Antibody Fv variants against a Peptoniphilus HNH domain-containing protein

The target was an HNH domain-containing protein from Peptoniphilus: MKERAECEICGRYDYLEEHHLIPGIANRKLSDKYKLRINVCRACHNKIHNEKELMNWSKKRGQKLFERKHSREEFIKVFGMSYL

The starting Fv, numbered sequentially along each chain: VH: QVQLVESGGGVVRPGRSLRLSCAASGFPISSRDMNWVRQAPGKGLEWVAYIDKNGDTKYYRDSVKGRFTISRDDSKNTLYLQMNSLRTEDTAVYYCAREQLLLNSSSNIADVLLVWGLGTTVTVSS VL: DIVMTQSPLSLSVTPGEPASISCRSSQSLVDSDGLNYLDWYLQKPGHSPQLLIYLASDRFSGVPDRFSGSGSGTEYTLKISRVEAEDVGVYYCMQRIEDPLTFGQGTKLEIK

Computed backbone of the complex, before any changes:
């Protein structure tokens, strides 16, 4: 059974969905491997996918999280480009 | 209501240890990146330590590396700072702070230190 | 580490008059996304810090519109258009473009 929790973007207590910060079929698996995920309410998840600037933020956030443990050169090797 | 309450401060001699606690309410401690920030008497704010929401990545300011350990216990919804080999320069009010994403009107998102605890005082003196 | 320098360090203002606080960084706080990674905090006497401005110019929800932030690169300014008694405290700028997070030394605002 789903439980309500605090959305990582808006802070509202709601049912959450898992968003892969760097989307795409190949990148989803890599986002799981490197834990590049956030839990967000449905409204915020829809905004990220429907607004270009929020999707850009999502990819940049994923790269910043990756680079806390790894180099930018490693990021480009793994994901094929840099969003920063 | 989201709240952070620190405890475990006190007066100790140099070389001793203290463990600070930061009890979180209104959110699971595992859902957000967490930080410790300190403020020496009459001085400014100084970042101390960071732990990511997954608990995998921890960072420390250079002056506390090897002496301080940030950790958390998700079952108790509590963040910790274990402070070993305390020095007089560690004397400060210690705050825990929760990172939070903010969305502005231009659809830019920032990860900021938004929710701060009340602070707990550590005094290291002979 | 990025050094953050505030001026003035102390400010005494007559109620209703404007105030301006400068923050300078030792390196650019502008990332490849064009955003300025500079936040402003107020610490009222006896309280923990509270966020005022993020991304150099974005006012946090509930912060009065008499507070405004501006600047880019290495130079940033917080302005208070009409100082009120509740604005007393210490103001800090903080950079978060790179670790470790670093703060300015603080600007104490007092009422004359």
């Amino acid at each position: 059974m789903k439980e309500r929790a605090e959305c990582e973007i808006c802070g509202r207590y709601d049912y959450l969905e898992e968003h892969h910060l760097i989307p795409g079929i190949a990148n989803r698996k890599l986002s799981d491997k490197y834990k590049l995920r956030i839990n967000v309410c449905r409204a915020c998840h829809n905004k990220i996918h429907n607004e270009k600037e929020l999707m850009n933020w999502s990819k940049k956030r994923g790269q910043k999280l990756f680079e806390r443990k790894h180099s930018r050169e490693e990021f480009i090797k793994v994901f094929g480009m840099s969003y920063l | 209501q989201v709240q952070l309450v620190e405890s475990g401060g006190g007066v100790v001699r140099p070389g001793r240890s203290l463990r600070l606690s930061c009890a979180a309410s209104g959110f699971p401690i595992s859902s957000r990146d967490m930080n410790w920030v300190r403020q020496a008497p009459g001085k400014g704010l100084e970042w101390v330590a960071y732990i990511d929401k997954n608990g995998d990545t921890k960072y420390y300011r250079d002056s506390v590396k090897g002496r301080f350990t940030i950790s958390r216990d998700d079952s108790k919804n509590t963040l910790y700072l274990q402070m070993n080999s305390l020095r007089t320069e560690d004397t400060a009010v210690y705050y825990c702070a929760r990172e939070q994403l903010l969305l502005n009107s231009s659809s830019n998102i920032a990860d900021v230190l938004l929710v701060w605890g009340l602070g707990t005082t550590v005094t290291v003196s002979s | 580490d990025i050094v953050m320098t505030q001026s003035p360090l102390s400010l005494s203002v007559t109620p209703g008059e404007p105030a301006s606080i400068s923050c300078r960084s030792s390196q650019s706080l502008v990332d490849s996304d064009g955003l300025n990674y500079l936040d402003w905090y107020l610490q009222k006497p006896g309280h923990s810090p509270q966020l005022l401005i993020y991304l150099a110019s974005d006012r946090f929800s509930g912060v009065p519109d008499r507070f405004s932030g501006s600047g880019s690169g290495t130079e940033y300014t917080l302005k208070i258009s009409r100082v009120e008694a509740e604005d007393v405290g210490v103001y800090y700028c903080m950079q978060r473009i790179e670790d470790p997070l670093t703060f300015g030394q603080g600007t104490k605002l007092e009422i004359k």

All structures and binding outcomes here were computed, not measured.

1. Heavy R32→Y + light D33→Y was evaluated for its effect on binding, and the prediction was neutral. The swaps traded charges in CDR-H1 and CDR-L1 for aromatic rings. Neither this mutant nor the starting design could be placed reliably on the target, so there were no contacts to compare. The start remained the template for further swaps.

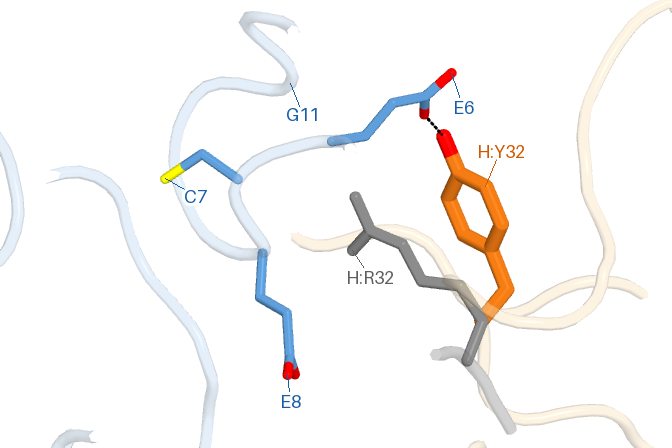
Heavy R32→Y with target E6, C7, E8 and G11; close-ups show the old side chain in gray, the new one in orange and target residues in blue. Only one of the repeated predictions is pictured each time, with dashes for its possible hydrogen bonds; only those that persist from model to model count as bonds in the text.

2. The heavy D56→K mutant was predicted to bind worse than the template and was dropped. Reversing this CDR-H2 charge may have suited the lysine- and arginine-rich target poorly, though the binding mode was too uncertain to tell.

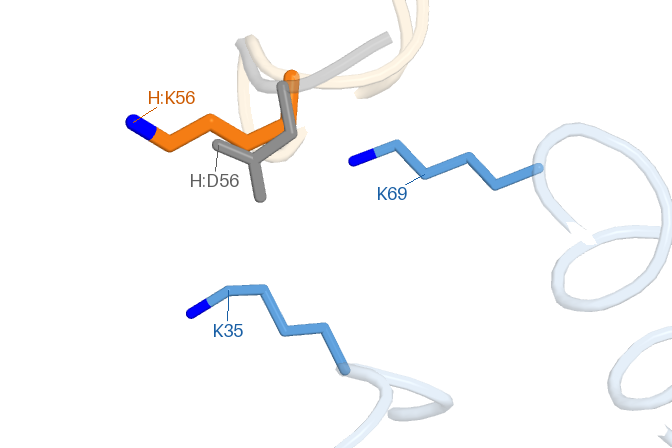
Heavy D56→K with target K35 and K69.

3. Modelled engagement of the target by the heavy N54→D mutant persisted about unchanged. The swap added a negative charge to CDR-H2 with little change in shape. The complex stayed poorly defined, and the template was kept.

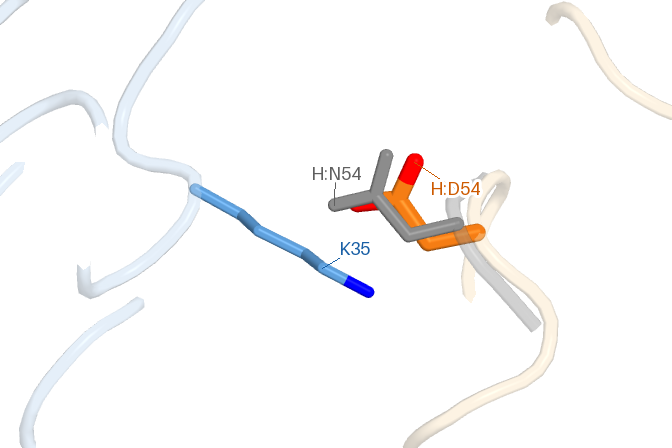
Heavy N54→D with target K35.

4. Following heavy S31→Y + I109→R + D111→R, predicted binding was reduced. CDR-H1 gained a ring, while CDR-H3 traded a hydrophobic residue and an acid for arginines. The added positive charge was a plausible cause, but no dependable structure supported it. None of the swaps was kept.

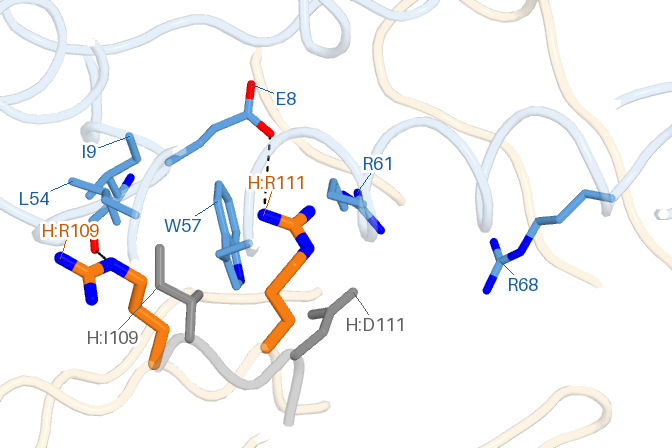
Heavy I109→R + D111→R with target E8, I9, L54, W57, R61 and R68.

5. As for heavy S107→P, the binder ended up with far better predicted binding. The Fv now took a well-defined position, with this CDR-H3 proline resting against target E51 and L54. Proline restricts the backbone and offers a nonpolar ring, so it probably both steadied the loop and suited the leucine. This mutant became the template.

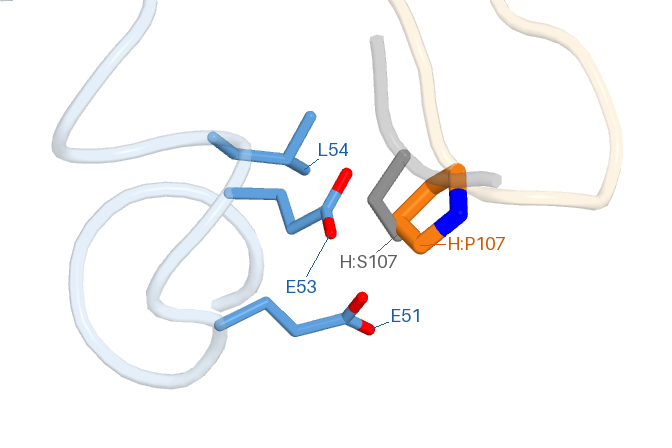
Heavy S107→P with target E51, E53 and L54.

6. Relative to the template, heavy T57→V seemed to favor complex formation in the model. The CDR-H2 threonine had leaned on target R68, and valine reached K69 as well. Replacing a hydroxyl with a methyl likely made a better match for the hydrocarbon stems of those long side chains. The swap was carried forward.

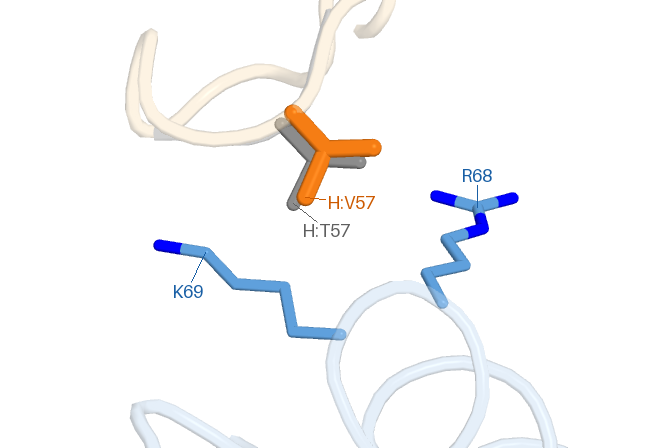
Heavy T57→V with target R68 and K69.

7. Heavy N54→T + D56→R was evaluated, and the computed call was strongly unfavorable. In CDR-H2, threonine touched target K35 as asparagine had. Arginine, however, gave up the aspartate's salt bridge to that lysine and put positive charge near target K69. Elsewhere, heavy D33 switched its salt bridge from target R68 to R61, and light D99 paired with target R68. Repulsion was the likeliest problem, consistent with mutant 2, although neither swap was tested alone. Both were discarded.

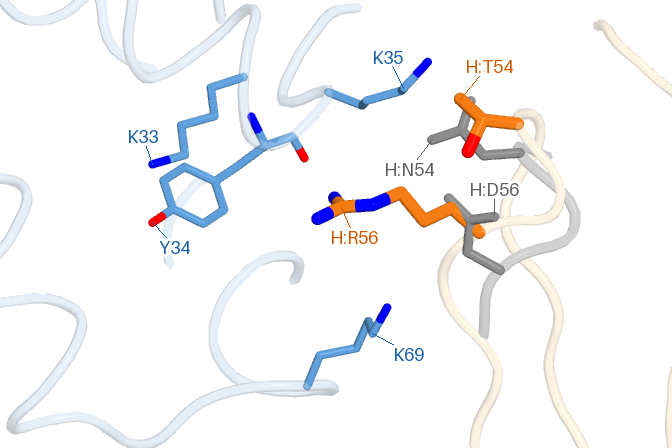
Heavy N54→T + D56→R with target K33, Y34, K35 and K69.

8. The heavy G26→W mutant was predicted to bind much like the template. The CDR-H1 glycine had hydrogen-bonded to target Y13 through its backbone, whereas tryptophan only grazed that residue. The large ring apparently found little surface to cover, and glycine stayed.

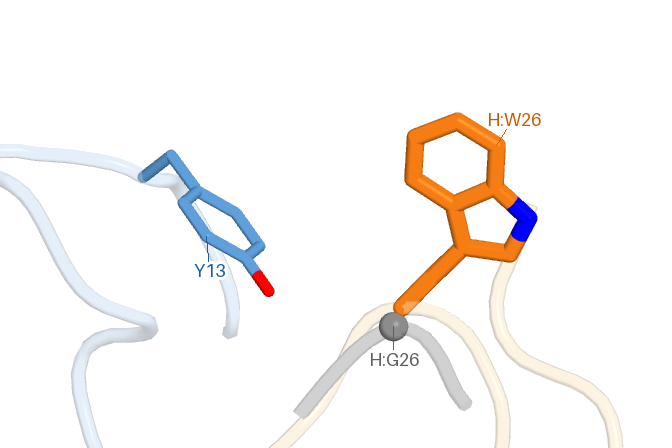
Heavy G26→W with target Y13.

9. Predicted engagement by the heavy L101→Y mutant was essentially unchanged. Tyrosine preserved the CDR-H3 leucine's contacts with target E8, I9 and W57 and added a hydrogen bond to target R61, which also gained a salt bridge from heavy D33. The cost of taking polar groups out of water may have offset these additions. The template kept leucine.

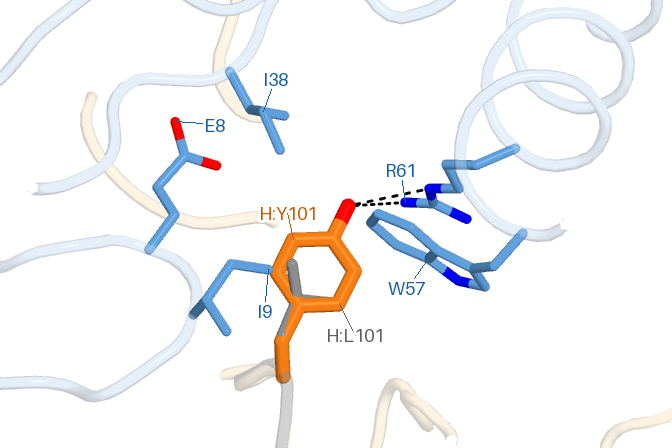
Heavy L101→Y with target E8, I9, I38, W57 and R61.

10. Following heavy D56→E, computed binding was practically unaltered. The longer acid held the salt bridge to target K35 and formed another with K69, which aspartate had merely touched. Together with mutants 2 and 7, this suggested that charge mattered more than reach here. Aspartate was retained.

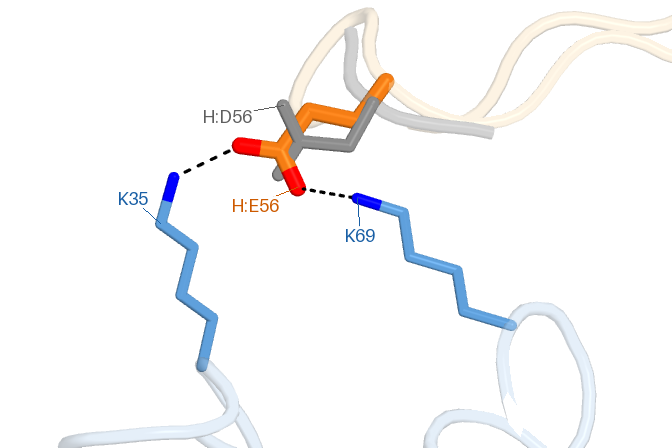
Heavy D56→E with target K35 and K69.

11. With heavy F27→M + N54→G + I109→W, the binder ended up with far worse predicted binding. In the template, heavy F27 had brushed target E6 and Y13, heavy N54 had touched target K35, and heavy I109 had nestled against target I9, L54 and W57. The mutant could no longer be positioned with confidence. Tryptophan may have crowded that hydrophobic patch, or glycine may have loosened CDR-H2, but their effects could not be separated. The template stood.

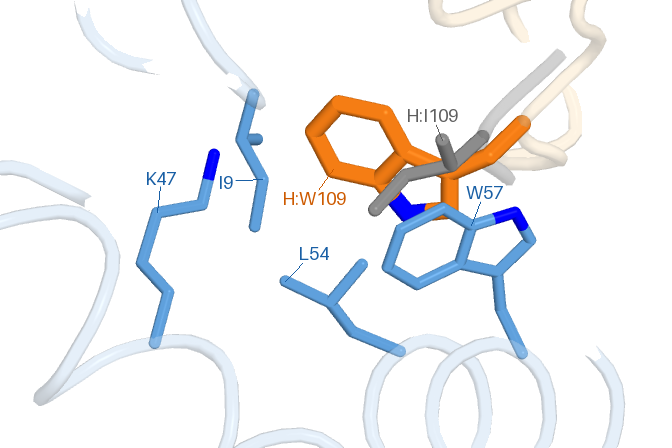
Heavy I109→W with target I9, K47, L54 and W57.

12. Relative to the template, heavy N54→E + light S32→D was predicted to favor complex formation. Glutamate stayed against target K35 and reached R37 for a salt bridge. In CDR-L1, aspartate turned a hydrogen bond with target K60 into a salt bridge. Meanwhile, heavy D52 met target L65, heavy K53 met target I38, heavy D33 moved its bridge from target R68 to R61, and heavy D56 lost its bridge to target K35. Better charge matching probably helped, though each swap's share was unknown. Both entered the template.

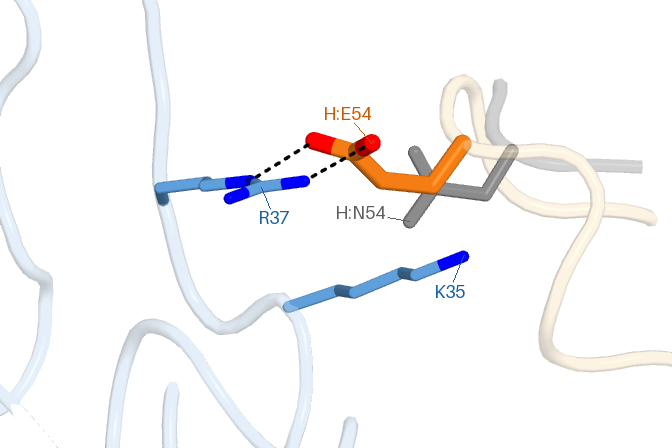
Heavy N54→E with target K35 and R37.

13. Heavy R32→S + heavy D33→S + light D33→Y was evaluated, and the prediction was unfavorable. Heavy R32 had formed a salt bridge with target E6 and hydrogen-bonded to the backbone of target C7 and E8, whereas serine made no lasting contact. Heavy S33 only skimmed target R61, and light Y33 lay against target N56 instead of pairing with K60. New bridges from heavy D56 to target K35 and heavy E99 to target R61 apparently could not cover the lost ion pairs. The swaps were set aside.

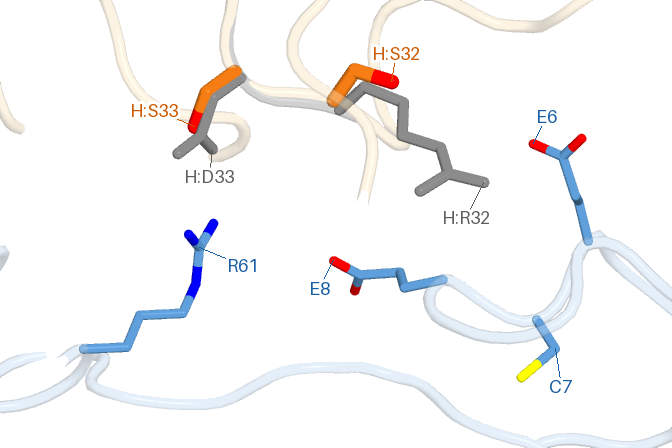
Heavy R32→S + D33→S with target E6, C7, E8 and R61.

14. The heavy L101→E mutant was predicted to bind far worse. Glutamate still touched target I9 and W57 and even formed a salt bridge with R61, but it sat close to the like charge of target E8. Heavy L103 also lost its packing against target I9, as did heavy E54 against target R37. Since tyrosine had been tolerated, the likely fault was an acid placed in a hydrophobic patch beside another acid. Leucine stayed.

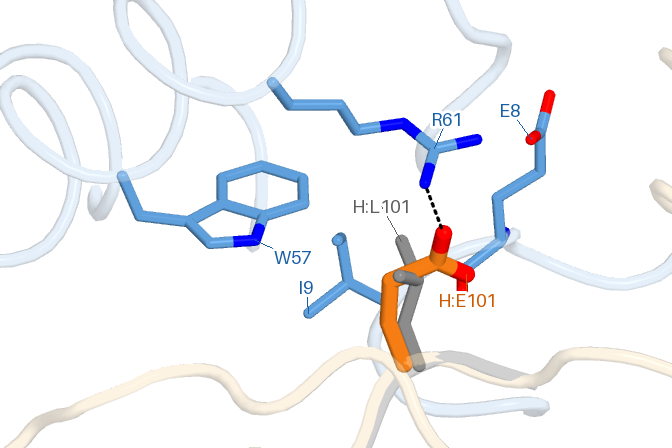
Heavy L101→E with target E8, I9, W57 and R61.

15. Modelled engagement by the heavy R32→K + heavy D111→S + light R96→S mutant intensified. Lysine kept the salt bridge to target E6 but not arginine's hydrogen bonds to the target backbone. Heavy S111 gave up a bridge to target R61, and light S96 in CDR-L3 preserved a backbone hydrogen bond to target K64. Light D33 gained a hydrogen bond to target N56, while heavy R98 lost its bridge to target E6. These changes, mostly losses, did not explain the gain. All three swaps were adopted.

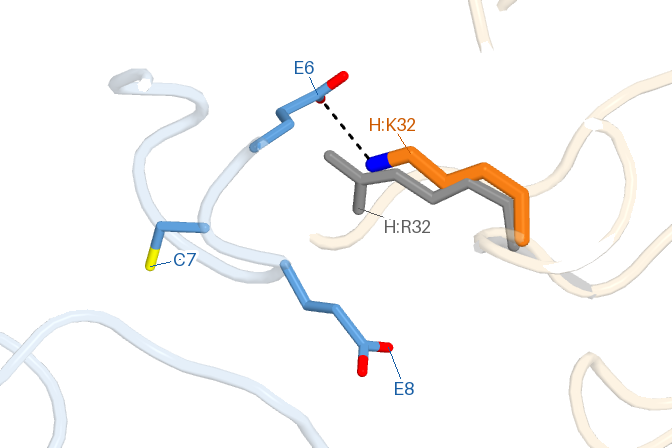
Heavy R32→K with target E6, C7 and E8.

16. Following heavy E99→Q + light I97→T, predicted binding was sharply reduced. The CDR-H3 glutamate had formed a salt bridge with target R61, whereas neutral glutamine found no stable partner. Light position 97 only grazed target K64 with either side chain. Contacts from heavy D52 to target L65 and hydrogen bonds from light D33 and S96 to target N56 and K64 also went. The lost charge was the stronger suspect, though it was not tested alone. Neither swap was kept.

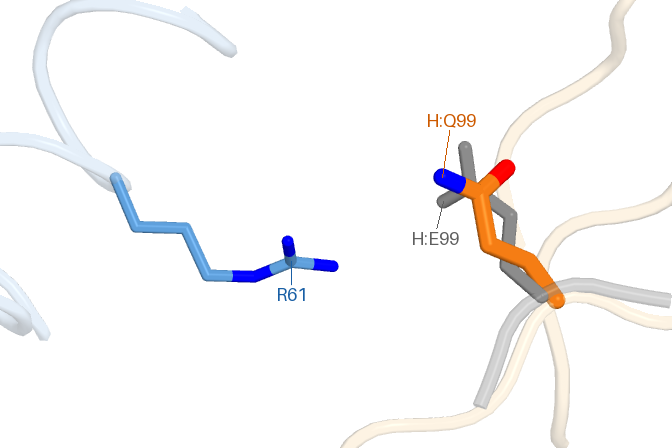
Heavy E99→Q with target R61.

The best design overall was mutant 15, which had a confidently modelled interface and was predicted to bind far better than the start. It carried heavy R32→K + N54→E + T57→V + S107→P + D111→S and light S32→D + R96→S: VH: QVQLVESGGGVVRPGRSLRLSCAASGFPISSKDMNWVRQAPGKGLEWVAYIDKEGDVKYYRDSVKGRFTISRDDSKNTLYLQMNSLRTEDTAVYYCAREQLLLNSSPNIASVLLVWGLGTTVTVSS VL: DIVMTQSPLSLSVTPGEPASISCRSSQSLVDDDGLNYLDWYLQKPGHSPQLLIYLASDRFSGVPDRFSGSGSGTEYTLKISRVEAEDVGVYYCMQSIEDPLTFGQGTKLEIK

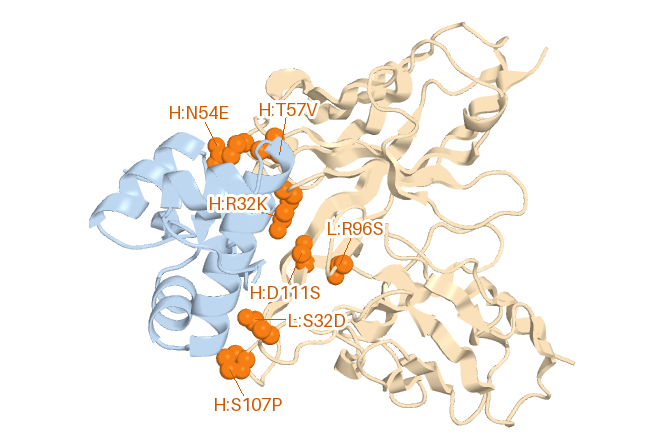
The final complex, with the target in pale blue, the binder in pale orange and side chains that differ from the start as orange spheres.

For this target, the predictions favored a nonpolar CDR-H3 surface surrounded by matched charges. Heavy L101, L103, P107 and I109 covered target I9, L54 and W57, with the proline giving the largest gain, while heavy V57 lay along target L65, R68 and K69. Acids suited the basic surfaces: heavy E54 and D56 near target K35, R37 and K69, heavy D33 and E99 at target R61, light D31, D32 and D33 at target K60, and light D99 at target R68. Basic heavy K32 and K53 met target E6 and E8.

The predictions disfavored positive charge at heavy 56 and an acid at heavy 101. On evidence from combined swaps only, they also argued against a very large or charged residue at heavy 109, and against neutralizing heavy D33, heavy E99 or light D33.